# Minibinder variants against a MerR-type helix-turn-helix protein

A binder at this site had to cover exposed nonpolar side chains, including a tryptophan, while accommodating a neighboring cluster of arginines. Nonpolar groups favor burial, whereas charged groups need water or a polar partner. The target was an HTH MerR-type domain-containing protein from Actinomycetes, and the sequence used may represent one domain of it.

Target sequence: MSDHVTIGAAAALFGLTPATLRWWERQGLLPVADRVGGRRVYDGTALRRIGLACLCTVVGDMPLHRAALVSNGSSTNTRWRRAVVTEIERLDRDLARLARADRYLRHLVQCVDDDPVADCAYLDAELVDCTPRGRCTESDLVAAARAAPRPGPAADGHEKRSRRDGIRSADGARCPACDGSFTPLRRGRPRTYCSARCRQRAHRTRGRISAG

Starting minibinder, 72 residues: QLVLGMSERQFLEFFAAFLKWLEENGYEDINLDTLRAFMEDMMGEGDEDDENYDELMEDFAEKMFAKIQELL

Folding the sequences together gives this model.
């Protein structure tokens, strides 16, 4: 029989937890582990696969779904190579961005100017290279601002925050009739009101259509 | 900084999966109880692999939830 270890030892080798390895298995980053006596076991090949998954996710910062194409062992050669190329392209863009930022920040620390806004000769070039201002060809910033397209006057603060932060913790749904928090049903048709009483009140008071 | 052996991206992908699971199961609450339920569904209940499975999963859940709370 091949030498193998249990999940506790496998996880510890890579600074992971058993929960993380089970999560990775469920997400398809790792194949379903072999079992002996009902326990997950990991031979040398399985441990190398965990190591590759670590390199893809922790070191390479690949999204799980792309990393899975590389580490699971079920992808065609073309598919996993394409996934790696895509990730290399992403890393190259990040490296270039970070390198530009590092150069400018080192300049700011070493600069003899008293006020970077007023005195830094490199600031305009950096703005062109690193911010959307560079999409405008006007050399004067005020002229560039006047020429730049504007989003509509819509609720950019409300809409943007709601959409991007829609993953925020919620205490539950809000009842339109009483404004109280309540826990939505786990399954079935979502409730709009916290109770039948509030649903009935809303129908009598305003004639609003209940969510049904 | 790695929490529970996870990078920041892995943590965010775990959290996104949790949020998707909440929506699919009709929950909108982000709390330790719903996190425990998610973990049971995704990682399984008691497992012969570990004698202290319940303690390990609770420790993971508590540390993971603390990380989630740091987001908001």

Nothing here was measured: the structures were predicted, and every binding outcome was inferred from them.

In the starting model, binder residues F14, A17, F38 and M42 gathered around target W23. Binder helix 1 also reached target T57, D61, P63 and L64, while helices 2 and 3 met target A19. The acidic loop between those two helices faced target R39 and R40. Each variant was built on the current lead, initially this starting design, and compared with it.

## 1. F to Q at position 14

Changing F to Q at position 14 was predicted to weaken binding severely. In binder helix 1, F14 had rested against target W23. The variant could not be placed reliably on the target, so its contacts were unknown. A polar amide was probably a poor substitute for a phenyl ring against the broad face of tryptophan. The starting design remained the current lead.

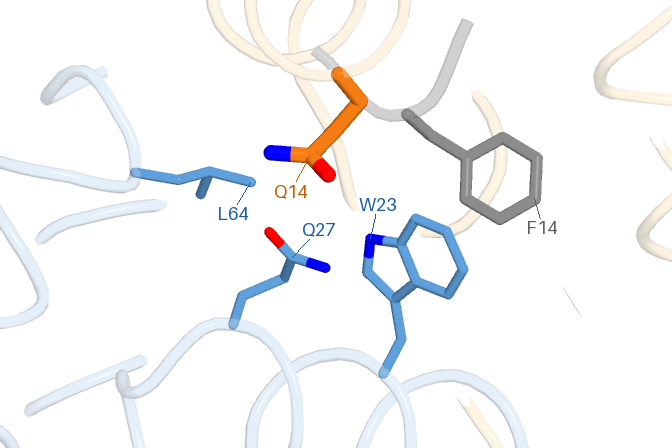
F to Q at binder position 14 near target W23, Q27 and L64, with the old side chain in gray, the new one in orange and target residues in blue. These views use one predicted model apiece and draw its polar contacts as dashes; a bond that most other predictions lack is treated as absent in the text.

## 2. Q to P at position 10

The mutation of Q to P at position 10 was expected to hurt binding. Binder Q10 had lain against target T57 and formed a hydrogen bond with it, whereas P10 only grazed it from a shifted pose. Proline lacks both the side-chain amide and a backbone NH, so lost contact and strain in helix 1 were both plausible causes. The mutation was dropped.

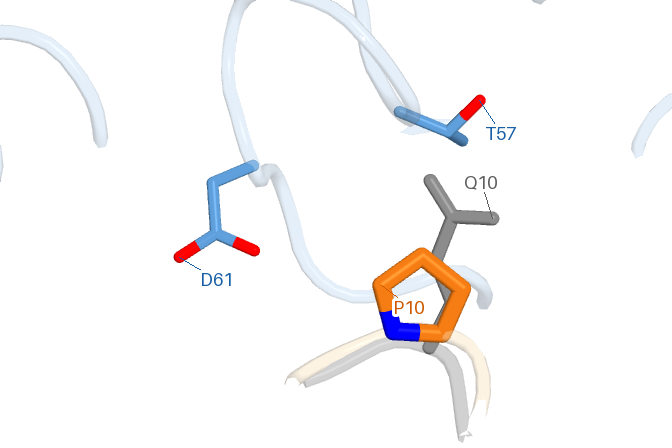
Q to P at binder position 10 beside target T57 and D61, with the old binder superimposed on the new pose.

## 3. Y to I at position 27, E to D at position 48, D to E at position 50

This variant combined Y to I at position 27, E to D at position 48 and D to E at position 50, and was predicted to strengthen binding. All three positions lay in binder loops. Position 27 had no stable target contact before or after, and position 50 traded a faint contact with target I7 for one with R39.

Binder E48 had used its backbone to hydrogen-bond with target R39. In the altered pose, D48 formed salt bridges with target R22 and R40, hydrogen-bonded to the R40 backbone and lay against I7 and R40. The shorter acid may have suited the arginine cluster better, but no mutation was tested alone, so the credit belonged to the set. All three were carried into the new lead.

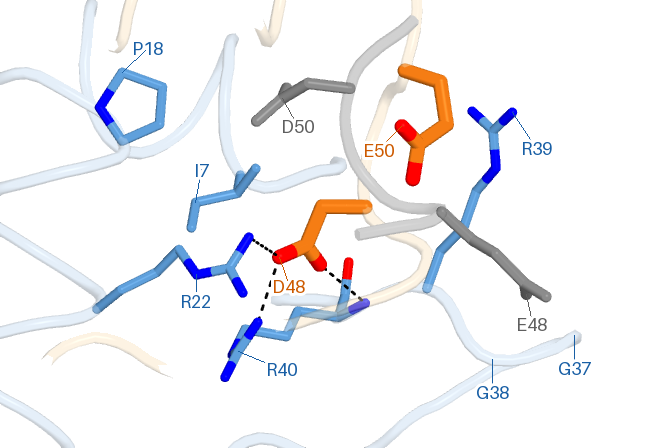
E to D at binder position 48 and D to E at position 50, shown with target I7, P18, R22 and G37 through R40.

## 4. R to M at position 9

Predicted binding was essentially unchanged by R to M at position 9. From helix 1, binder R9 had formed a salt bridge with target D61, hydrogen-bonded to its backbone and leaned on D61 and P63. M9 kept only the packing against D61.

The binder also moved: its D47 replaced D48 as a salt-bridge partner of target R22, and its M42 met target R26. Either the exposed salt bridge at position 9 was worth little, or these adjustments offset its loss. The current lead kept R9.

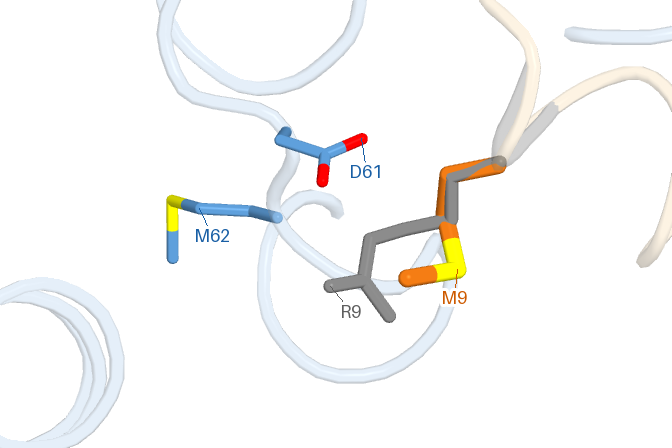
R to M at binder position 9 next to target D61 and M62, with the old binder overlaid on the new pose.

## 5. D to E at position 54

Replacing D with E at position 54 was expected to help binding. Neither residue, in binder helix 3, made a lasting target contact, so local interactions did not explain the result. As the pose changed, binder D47 gained salt bridges with target R22 and R35, and binder M42 settled against target R26. Meanwhile, binder D48 lost its contacts with target I7, R22 and the R40 backbone. The benefit may have come indirectly from this rearrangement. E54 joined the current lead.

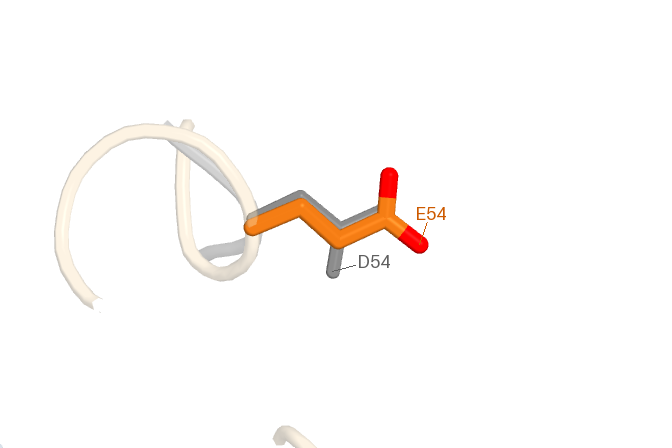
D to E at binder position 54, with no target residue near enough to be drawn.

## 6. Q to I at position 10, E to L at position 13, D to N at position 48

Together, Q to I at position 10, E to L at position 13 and D to N at position 48 were predicted to weaken binding greatly. In the current lead, binder Q10 touched target T57, binder E13 lay against target L64 and hydrogen-bonded to its backbone, and binder D48 paired backbone to backbone with target G38.

No dependable pose emerged for the variant. It had lost polar groups from helix 1 and a negative charge near the target's arginines, and any of these losses could have mattered. None of the mutations was kept.

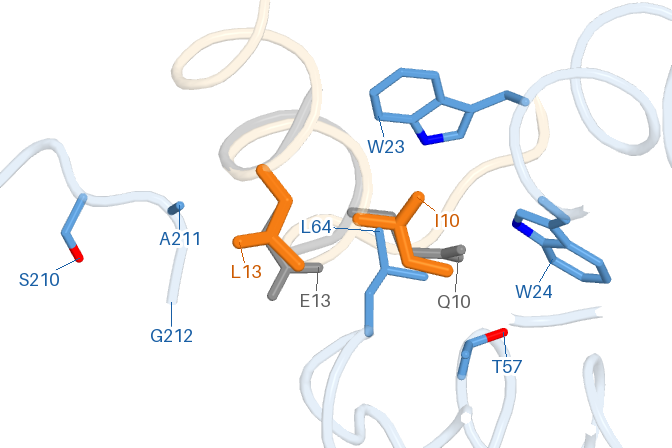
Q to I at binder position 10 and E to L at position 13, with the variant placed on the earlier pose near target residues including W23, W24, T57 and L64.

## 7. E to V at position 45

With E to V at position 45, binding was predicted to weaken. Binder E45 had only brushed target R22, and V45 had no consistent target partner. Elsewhere in the shifted loop, binder D47 lost contacts with target R39 and the R40 backbone. Binder D48 lost its hydrogen bond to target G38 but gained salt bridges with R22 and R40.

Branched, uncharged valine may have favored a less suitable loop shape, for which the new salt bridges did not compensate. E45 was retained.

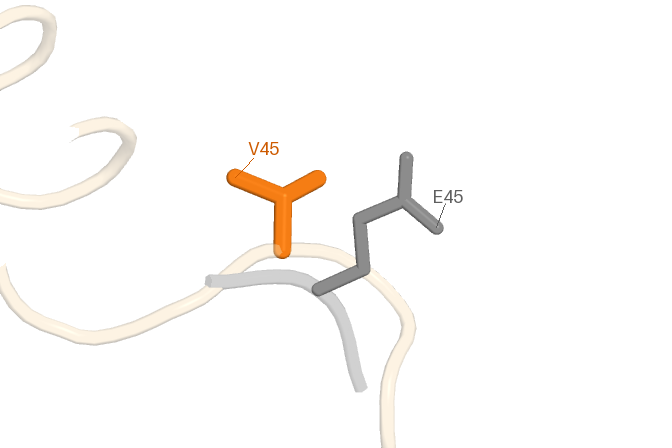
E to V at binder position 45, with the old binder aligned to the new pose and no target residue within drawing range.

## 8. S to D at position 7

Mutating S to D at position 7 was expected to hurt. Binder S7, in the loop before helix 1, had sat at the fringe of target T57 and D61, while D7 skimmed T57 and V58. In the new pose, binder Q10 gained a hydrogen bond to target W24, and binder R9 came away from target P63. These small changes gave no clear explanation, although an added negative charge near target D61 may have been unfavorable. The current lead was unchanged.

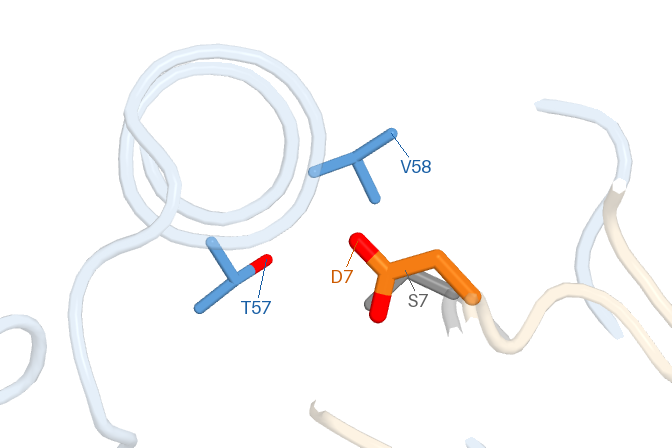
S to D at binder position 7 near target T57 and V58, with the old binder superimposed on the new pose.

## 9. R to E at position 9

A charge reversal, R to E at position 9, was predicted to weaken binding sharply. Binder E9 still touched target D61, but the salt bridge, the hydrogen bond to the D61 backbone and the contact with target P63 were gone.

Methionine had given up the same interactions without a net penalty in variant 4, which pointed to repulsion between binder E9 and target D61 as the likelier cause. Removing a positive charge from beside target R90 evidently did not make up for it. R9 stayed.

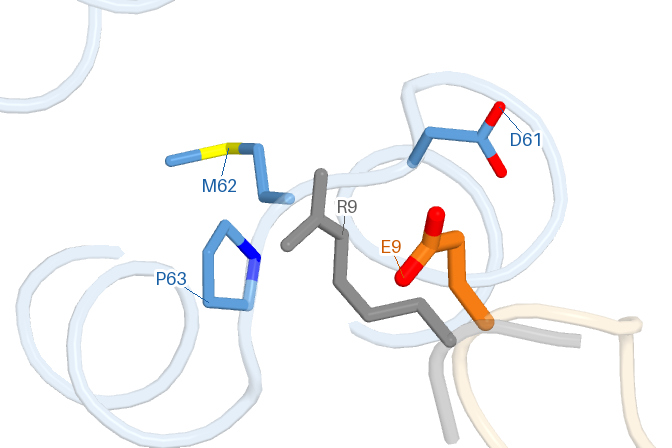
R to E at binder position 9, shown with target D61, M62 and P63.

## 10. M to I at position 43

Weaker binding was predicted for M to I at position 43. In binder helix 2, M43 had spanned target A19 and R22, and its backbone had hydrogen-bonded to R22. I43 lay against target R22 and W23 instead. With the accompanying shift, binder D48 lost its hold on target G38, although binder D49 gained a salt bridge with target R39. Flexible methionine probably reached toward A19 in a way that shorter, branched isoleucine could not. The variant was set aside.

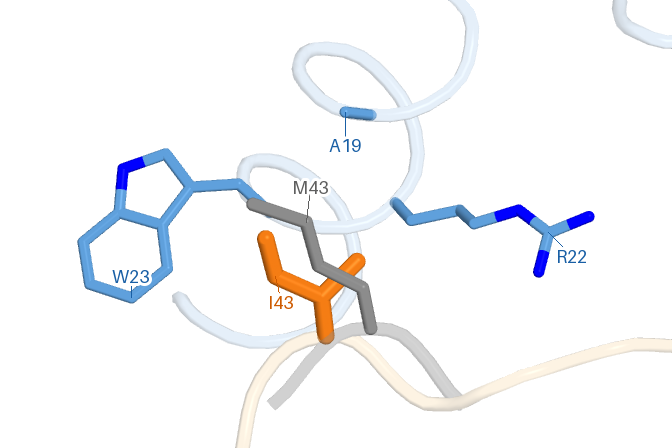
M to I at binder position 43 among target A19, R22 and W23, with the old binder overlaid on the new pose.

## 11. E to F at position 13

The change of E to F at position 13 was expected to hurt binding substantially. Binder F13 contacted target W23, Q27 and L64, but could not reproduce the hydrogen bond from E13 to the L64 backbone. The binder repositioned, and its M43 left target A19 and R22 for W23. The added ring may have crowded a region already occupied by binder side chains while removing a polar contact that helped align helix 1. The current lead kept E13.

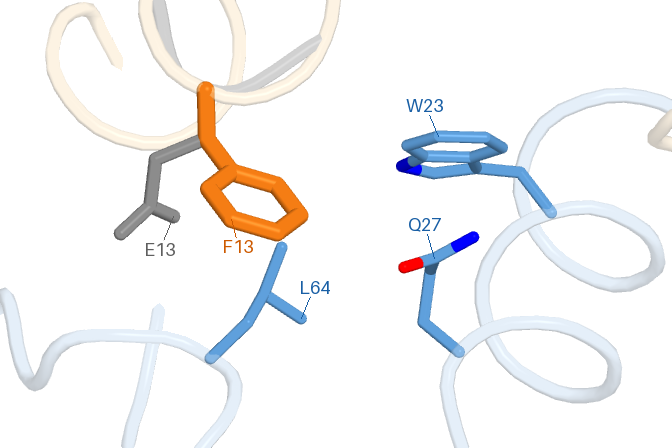
E to F at binder position 13 beside target W23, Q27 and L64, with the old binder aligned to the new pose.

## 12. E to Y at position 50

Binding was predicted to weaken markedly with E to Y at position 50. In the current lead, binder E50 formed a salt bridge with target R22, whereas Y50 rested on target I7 and P18. The disturbance reached helix 2, where binder D41 and M42 lost contacts with target R26, and binder M43 exchanged target A19 for W23. Accommodating a bulky, rigid ring may have drawn the binder out of a better overall fit. The mutation was not carried forward.

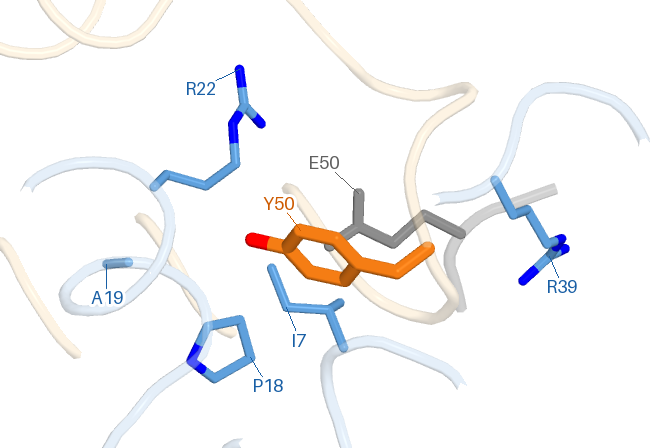
E to Y at binder position 50 with target I7, P18, A19, R22 and R39, the old binder being superimposed on the new pose.

## 13. L to D at position 56

The mutation of L to D at position 56 was predicted to strengthen binding. In binder helix 3, L56 had scarcely reached target P18, while D56 sat against it. The smaller side chain may have fitted this edge of the interface better, and its charge may have suited the arginine-rich surroundings, although it formed no salt bridge in the model. This variant became the current lead.

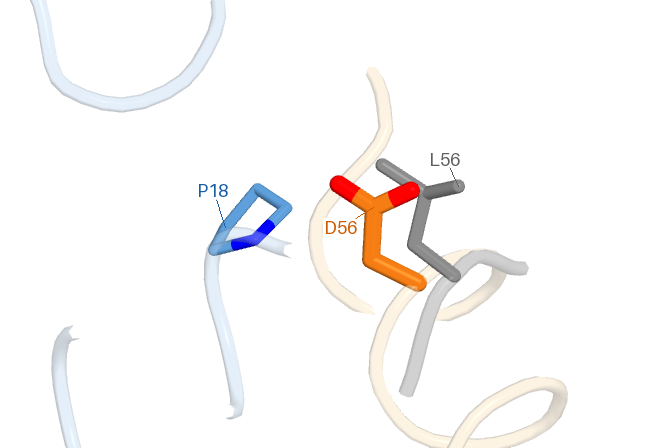
L to D at binder position 56 next to target P18.

## 14. Q to H at position 10, M to W at position 43, E to A at position 50

Combining Q to H at position 10, M to W at position 43 and E to A at position 50 was expected to hurt binding badly. Binder H10 kept the contact with target T57, added L64 and hydrogen-bonded to the M62 backbone. Binder W43 met target R22 and W23 in place of A19 and R22, and binder A50 lost the salt bridge with R22.

In the shifted pose, binder D41 also lost its hydrogen bond to target R26, and binder D47 lost contacts with target R22 and R39. The departure from A19 resembled variant 10, but the separate effects could not be resolved. All three mutations were discarded.

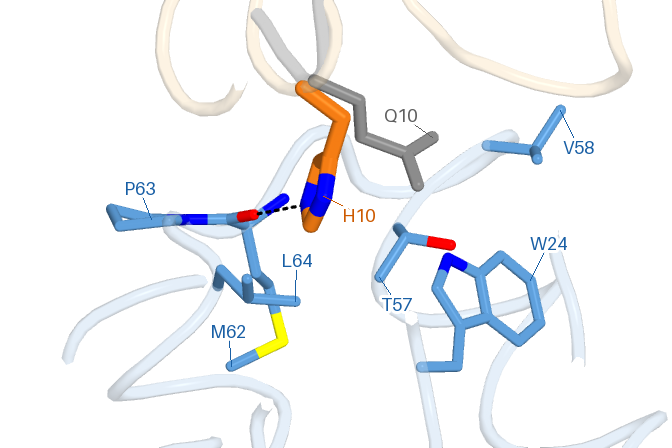
Q to H at binder position 10, surrounded by target W24, T57, V58, M62, P63 and L64.

## 15. E to M at position 50

Changing E to M at position 50 was expected neither to help nor to hurt appreciably. Binder M50 gave up the salt bridge with target R22 and touched target P18. As the pose adjusted, binder D47 also released R22, but binder D49 paired with it and reached target I7.

The E50 salt bridge therefore appeared replaceable, perhaps because a neighboring acid could stand in. This also suggested that tyrosine's shape, more than the lost charge, had been the problem in variant 12. The current lead retained E50.

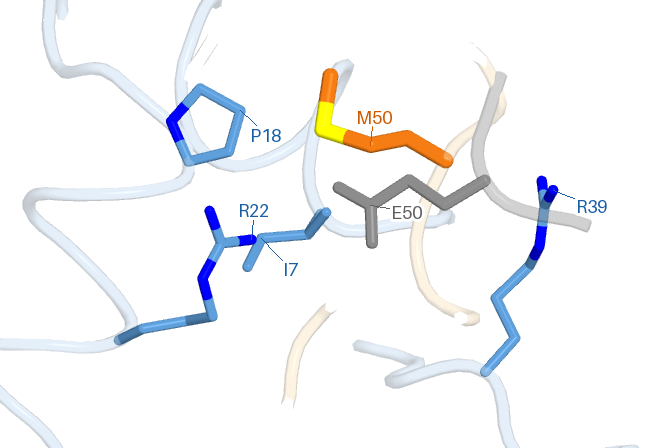
E to M at binder position 50 near target I7, P18, R22 and R39, with the old binder overlaid on the new pose.

## The final design

Variant 13 was the best overall and was predicted to bind far more strongly than the starting design. It carried Y to I at position 27, E to D at position 48, D to E at position 50, D to E at position 54 and L to D at position 56.

Final sequence: QLVLGMSERQFLEFFAAFLKWLEENGIEDINLDTLRAFMEDMMGEGDDDEENYEEDMEDFAEKMFAKIQELL

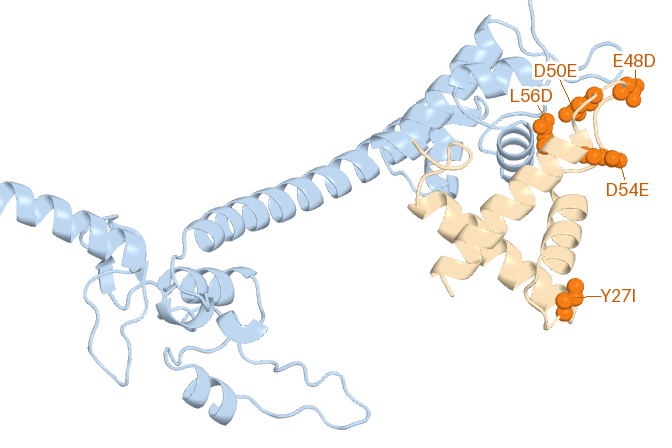
The whole final complex, with the target in pale blue, the binder in pale orange and side chains that differ from the start as orange spheres.

## What this target wants from a binder

The predictions favored a nonpolar center, with binder F14, A17, F38 and M42 around target W23, and binder M43, M57 and F60 over target A19. Of these positions, only 14 and 43 were varied. An aromatic ring was preferred to an amide at 14, and flexible methionine to isoleucine at 43.

Along binder helix 1, the models favored Q10 against target T57 and E13 as a hydrogen-bond acceptor for the target L64 backbone. Binder position 9, facing target D61, accepted either arginine or neutral methionine.

Opposite target R22, R39 and R40, the predictions favored an acidic binder loop containing E45, D47, D48 and E50, which used both its backbone and its side chains. Individual salt bridges changed partners readily and were a poor guide to the outcome. In binder helix 3, a small acid at position 56 suited the edge by target P18, and E54 was favored without direct contact.

The predictions argued against acids at binder positions 7 and 9, proline at 10, valine at 45 and aromatic rings at 13 and 50. Those rings found new contacts of their own, but in both cases the binder shifted and its M43 lost its place on target A19.